Mutating a minibinder against a soluble lytic murein transglycosylase

The target was a Chthonomonas protein annotated as "Soluble lytic murein transglycosylase and related regulatory proteins (Some contain LysM/invasin domains)".

Target sequence: MMSHLEATLARIQQIESRLQMLTNPPITSAAASAPDPNTLSGMMSSTDSPPTSIAPFPLTLQAALTNSSTTAPHFAPYIEGLINKYAALNGLSPNLVRAVIAQESDGNPKEVSNKGAMGLMQLMPEEVQEFGVTDPFDPEQNIAAGTRLLAGLLRKFNGSLPLALAAYNAGAHAVQKYNGIPPYPETQNYVRRILGMLGQQPPSP

Starting binder sequence: EERIAPNMRLRRRLPFRYEGRDLTLFIYVLENGGEYTLIYLIQGNVTYRESRDIIRRIDPEYREPPYRR

Predicted complex (target, then binder):
Amino acid sequence: MMSHLEATLARIQQIESRLQMLTNPPITSAAASAPDPNTLSGMMSSTDSPPTSIAPFPLTLQAALTNSSTTAPHFAPYIEGLINKYAALNGLSPNLVRAVIAQESDGNPKEVSNKGAMGLMQLMPEEVQEFGVTDPFDPEQNIAAGTRLLAGLLRKFNGSLPLALAAYNAGAHAVQKYNGIPPYPETQNYVRRILGMLGQQPPSP
Amino acid sequence: EERIAPNMRLRRRLPFRYEGRDLTLFIYVLENGGEYTLIYLIQGNVTYRESRDIIRRIDPEYREPPYRR
Repeated sequence: MMSHLEATLARIQQIESRLQMLTNPPITSAAASAPDPNTLSGMMSSTDSPPTSIAPFPLTLQAALTNSSTTAPHFAPYIEGLINKYAALNGLSPNLVRAVIAQESDGNPKEVSNKGAMGLMQLMPEEVQEFGVTDPFDPEQNIAAGTRLLAGLLRKFNGSLPLALAAYNAGAHAVQKYNGIPPYPETQNYVRRILGMLGQQPPSP
Repeated sequence: EERIAPNMRLRRRLPFRYEGRDLTLFIYVLENGGEYTLIYLIQGNVTYRESRDIIRRIDPEYREPPYRR
């Protein structure tokens, strides 16, 4: 009886063999390759310090009314700084970005879902590739891509936060297909939990 | 092999040539309560659709999730 680990390693070996057959069956020279630059993030870790010019929050009146300026930080100071930076760069409320991170990973930059979503904002592999993310577990790269994704969805759905959140969880195609929040319990709960964190009333079923 | 997270490791970094392009397949292993899940990323000049097509050819057990997250 093969252990789960042994079965997984055997599966990986079969994948390697099929990859070789797919590319060029008679070629075996790849065995001597030097390691690539470490993981996906090796090269990109040297490109920190995006523009530091942070515009003031243009909607500071609403933020003051919601007490966002005095709310105790939910996450470590480094993560809170990234939230503020990339929310501002993408025209998002920092409270919205914080609520999404809380729901997606509870601030764990190494979080991985059973479906392969990765990092603070739970980027799927296709989003990692689409946004050119080289290390989805790097907090800055993850938040930068996740805030861009969320802002794009807000624009796509005409500023509707419930629809943008539904699309963040279920994909824009599903929201377009159903002309609204899809009839998926997970997605409906996702929207309700985040709106609840923000103090907004959830849409009625 | 490189630890990415407490329950996730990079197990393979496989450079390969595909239709005149140099690509790299990364295979991560996610461990959850004794269950192991393979996660794939293909780095290089490749679209998402093409990367998924390659993965399905090399791993017949691969299944796309019904939801994005």

All structures and outcomes described here were computed predictions, and none was checked by experiment.

The first trial made four mutations in the binder: L to Y at position 14, G to M at 34, Q to W at 43 and I to E at 58. Together they were predicted to be harmful, so the starting design remained the reference, the best design so far. The variant could not be placed reliably on the target. Binder I58 had rested against target I15, R18 and L19, and a charge may have suited that largely nonpolar patch poorly, although no mutation could be blamed individually.

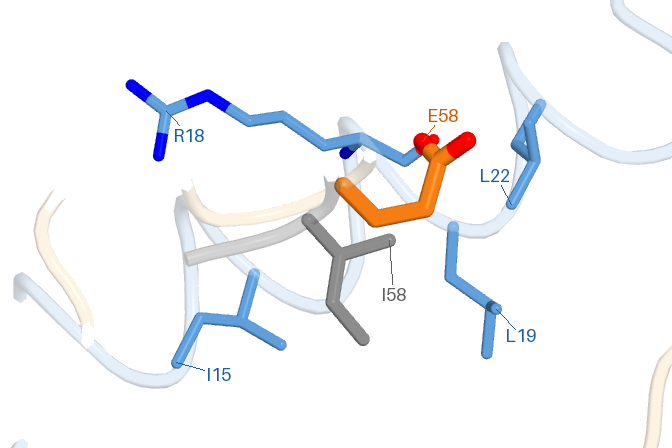
I to E at position 58, overlaid on the earlier pose, with the old side chain gray, the new one orange and target I15, R18, L19 and L22 blue. The close-ups each come from a single predicted structure, whose polar contacts are dashed; only those that persist from model to model count as bonds in the text.

The second trial, R to L at position 3, was predicted to be harmless but brought no gain, and was not kept. Neither side chain made lasting contact with the target, which probably explained the indifference.

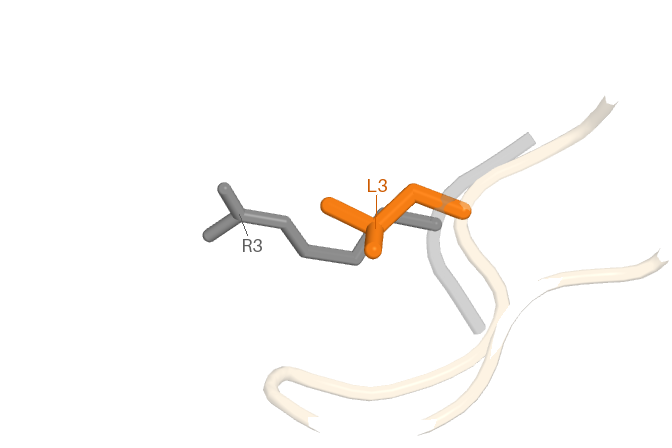
R to L at position 3, with no target residue near enough to draw.

In the third trial, L to I at position 14 left the score about level and the reference unchanged. Both isomers lay against target E16 and L19 from the binder's second strand, suggesting that branching mattered little there.

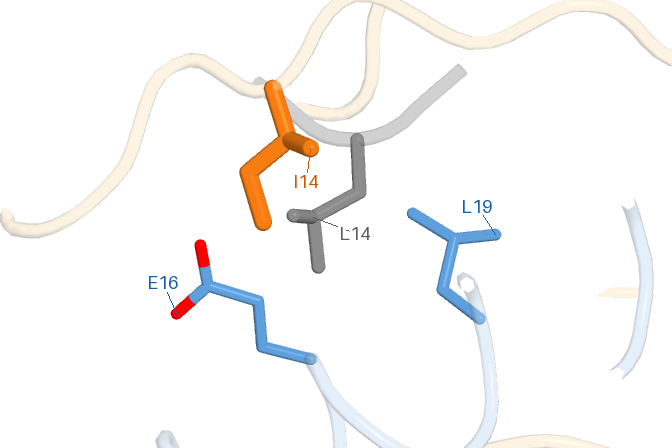
L to I at position 14, beside target E16 and L19.

The fourth trial changed L to E at position 14 and was also predicted to be harmless, without being adopted. The glutamate gave up the contact with target L19 and brought a like charge near target E16. Both effects would ordinarily be unfavorable, so the contacts did not explain this tolerance.

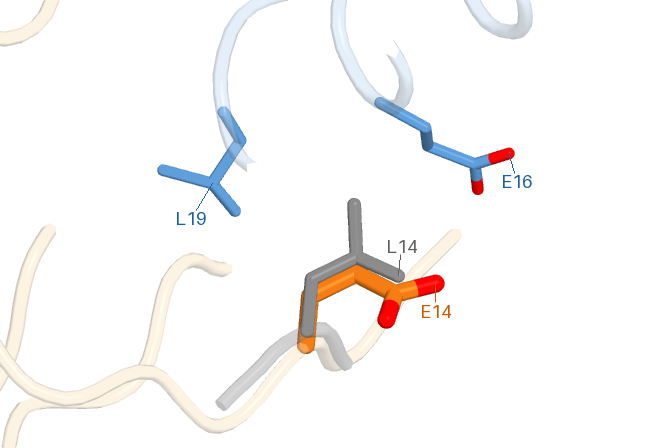
L to E at position 14, beside target E16 and L19.

Q to V at position 43, the fifth trial, was superior by the score and became the reference. The glutamine, on the fourth strand, had had no consistent partner, whereas valine packed against target T134. Valine favors strands and could plausibly meet the threonine's methyl group. Elsewhere, binder A5 gained contact with target V112, while binder R68 lost its salt bridge to target E127.

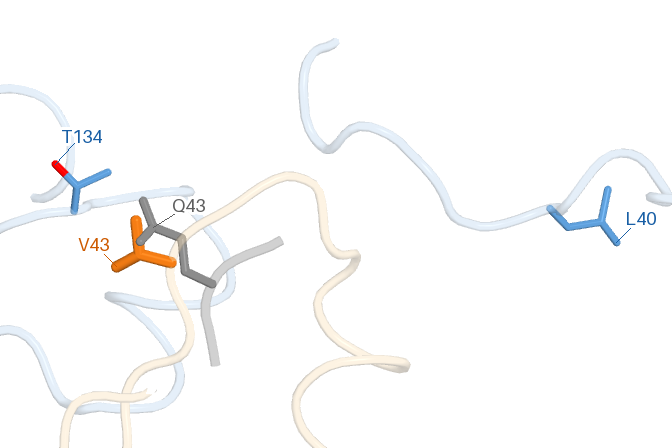
Q to V at position 43, with target L40 and T134.

The sixth trial, V to D at position 29, was predicted to be harmful and was discarded. This third-strand valine had only grazed target I12, and the aspartate only grazed target T8. However, binder I58 lost contact with target L22, and binder P65 with target E126. A charge beside the nonpolar face of the target helix may have shifted the wider fit.

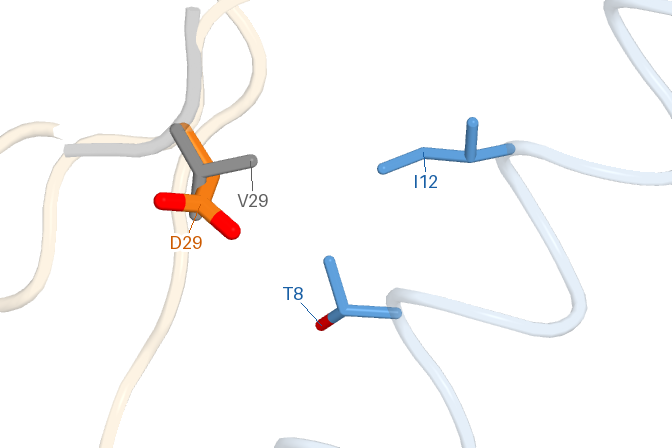
V to D at position 29, near target T8 and I12.

The seventh trial combined L to E at position 30, L to F at 38, P to I at 60 and E to K at 64. It was far inferior by the score and gave no dependable binding arrangement. In the reference, binder L30 had touched target K115, binder L38 target R11 and I12, and binder P60 target R18, while binder E64 lay near target E126. The new charges looked complementary to their neighbors, but crowding by phenylalanine or loosening of the proline's loop could have outweighed any benefit.

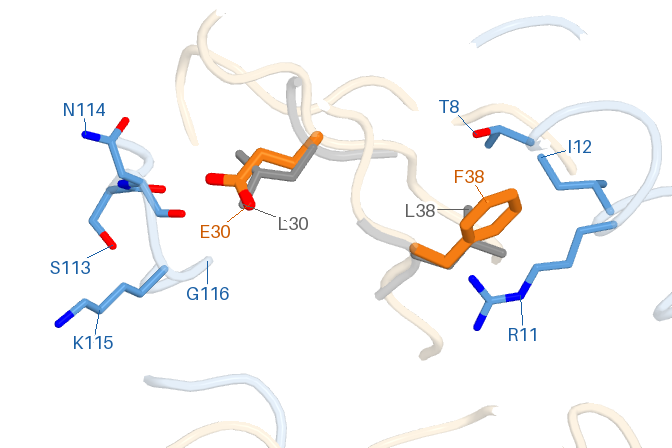
L to F at position 38 and L to E at 30, overlaid on the earlier pose, with target residues including R11, I12 and K115.

In the eighth trial, the mutations were L to G at position 30, Y to E at 40, I to V at 58 and P to A at 65. The set was predicted to be very harmful, leaving the binder's placement uncertain. Binder Y40 and I58 had both covered target I15. Replacing the aromatic ring with a charge there was one plausible cause, and weakening the third strand with glycine was another.

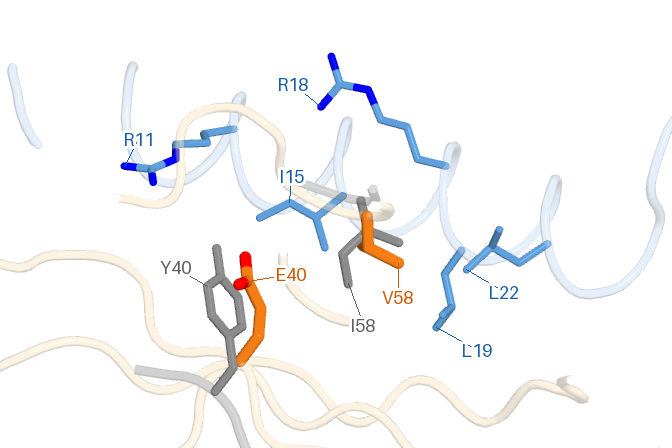
I to V at position 58 and Y to E at 40, overlaid on the earlier pose, with target R11, I15, R18, L19 and L22.

The ninth trial made I to V at position 58 alone, which was predicted to be harmless and did not replace the reference. From the binder's helix, valine kept the contacts with target I15, R18, L19 and L22, as well as the backbone hydrogen bond to that arginine. This mutation by itself therefore could not account for the preceding loss.

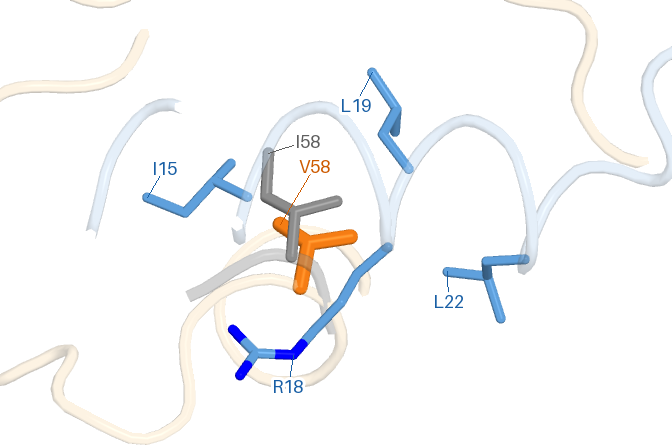
I to V at position 58, against target I15, R18, L19 and L22.

With V to N at position 46, the tenth trial was inferior by the score. This loop valine had just brushed target Q129. Asparagine found no stable partner, and binder P65 lost its contact with target E126. Such small differences left the result largely unexplained.

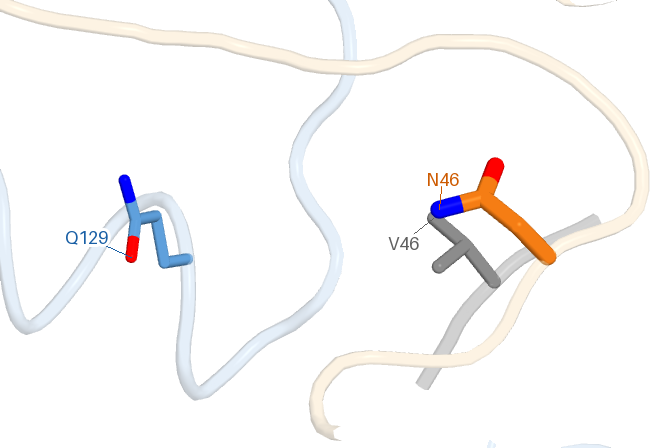
V to N at position 46, near target Q129.

The eleventh trial changed L to F at position 25 and was predicted to be strongly harmful. Leucine had reached from the third strand to target L19, but with phenylalanine no convincing complex emerged. Since both residues are hydrophobic, the ring's size or shape was the likely difficulty.

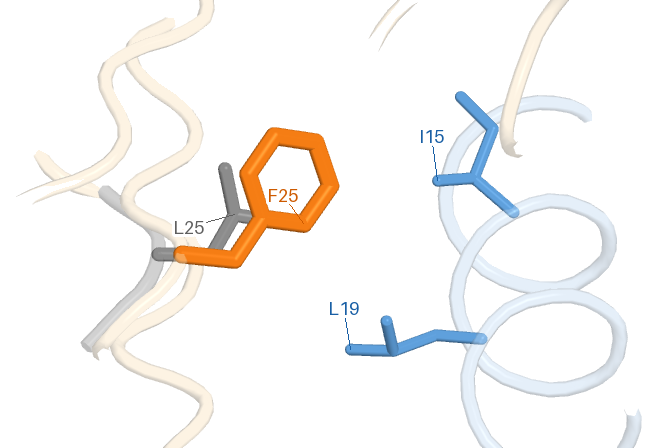
L to F at position 25, overlaid on the earlier pose, with target I15 and L19.

P to D at position 6, the twelfth trial, was predicted to be helpful and joined V43 in the reference. Neither residue held a steady contact with the target, so the interface offered no explanation. Removing proline may have let this binder loop adopt a better shape.

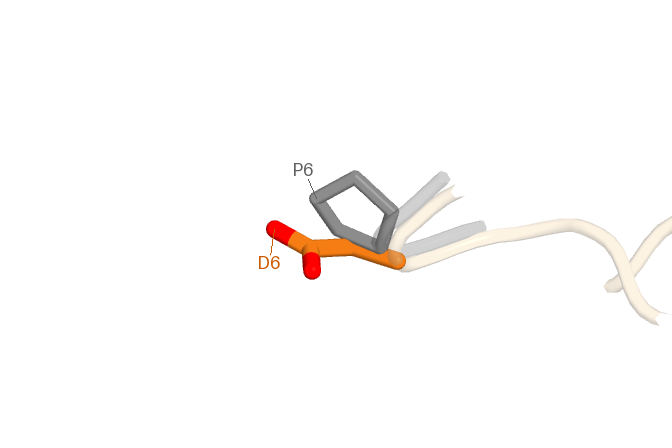
P to D at position 6, with no target residue near enough to draw.

The thirteenth trial brought together I to V at position 4, A to G at 5, F to L at 26 and I to V at 58. The result was superior by the score, and all four were carried forward. Binder V4 still met target F137, and binder V58 retained its partners. Binder G5 only skimmed target V112, where alanine had packed, and binder L26 lightly touched target T134.

Nearby, binder D6 gained a hydrogen bond to target N108 and a backbone-to-backbone bond with target K110, despite approaching the like charge of target E111. Binder N7 lost its bond to the backbone of target V112. The smaller residues may have let the loop settle differently, but no single mutation could be credited.

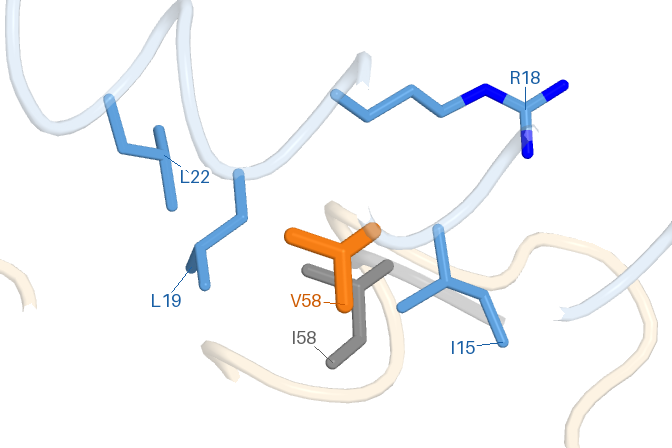
I to V at position 58, with target I15, R18, L19 and L22.

The fourteenth trial changed R to F at position 17, I to V at 39, V to L at 43 and D to R at 59. These were predicted to be severely harmful, and the variant found no reliable position on the target. Binder D59 had formed a salt bridge with target R11, so arginine probably replaced attraction with repulsion. Disturbed packing of binder I39 on target P125, or binder V43 on target T134, could also have contributed.

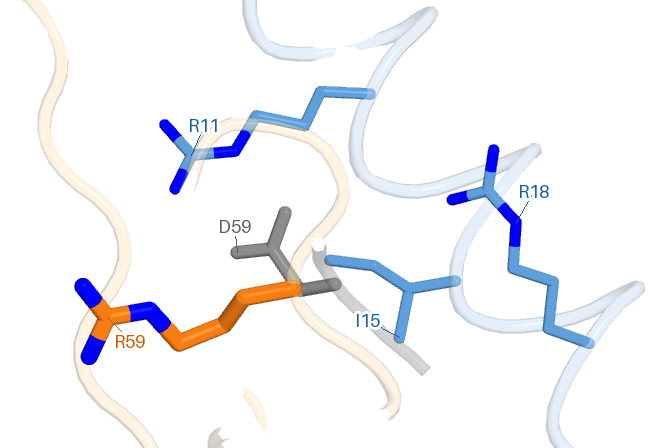
D to R at position 59, overlaid on the earlier pose, with target R11, I15 and R18.

The fifteenth trial, I to E at position 42, proved far inferior by the score, with no trustworthy model of the complex. Binder I42 had hydrogen-bonded to target Q129 through its backbone. Glutamate could in principle do the same, so the isoleucine side chain may have been needed to hold the fourth strand in place.

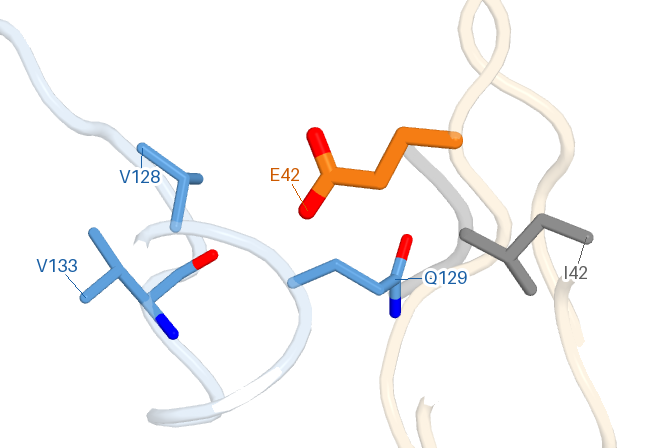
I to E at position 42, overlaid on the earlier pose, with target V128, Q129 and V133.

The best design came from the thirteenth trial and was far superior to the start by the score. It carried the new residues V4, G5, D6, L26, V43 and V58.

Final binder sequence: EERVGDNMRLRRRLPFRYEGRDLTLLIYVLENGGEYTLIYLIVGNVTYRESRDIIRRVDPEYREPPYRR

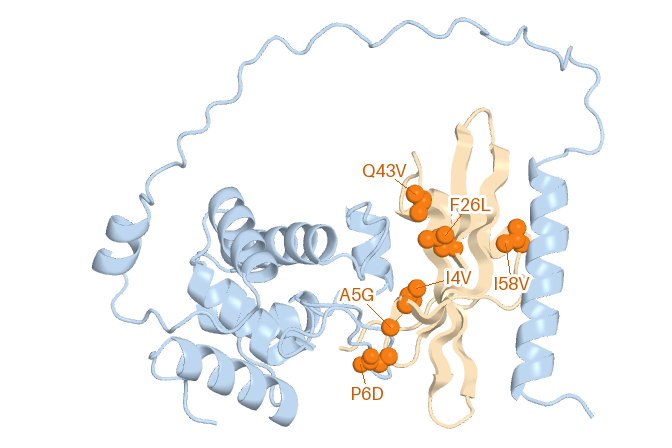
The final complex, with the target pale blue, the binder pale orange and side chains that differ from the start as orange spheres.

The predictions favored a binder that covered the target helix from H4 to L22 with nonpolar and aromatic side chains, notably binder F16, Y18, L25, I27, Y36, L38, Y40 and either isoleucine or valine at 58. Complementary charges bordered this surface, with binder D59 and E61 pairing with target R11, and binder R12 with target E16. On the neighboring surface, they favored binder V4 and M8 against target F137, hydrogen bonds from binder D6 to target N108 and K110, and a compact valine at binder position 43 against target T134. The backbone of binder I42 engaged target Q129, and binder R69 paired with target E127.

Binder positions 3 and 14 tolerated the substitutions tried. The predictions argued against phenylalanine at 25, acidic residues at 29 or 42, and asparagine at 46. Less certainly, because these mutations came only in groups, they also disfavored glutamate at 40 or 58 and a reversed charge at 59.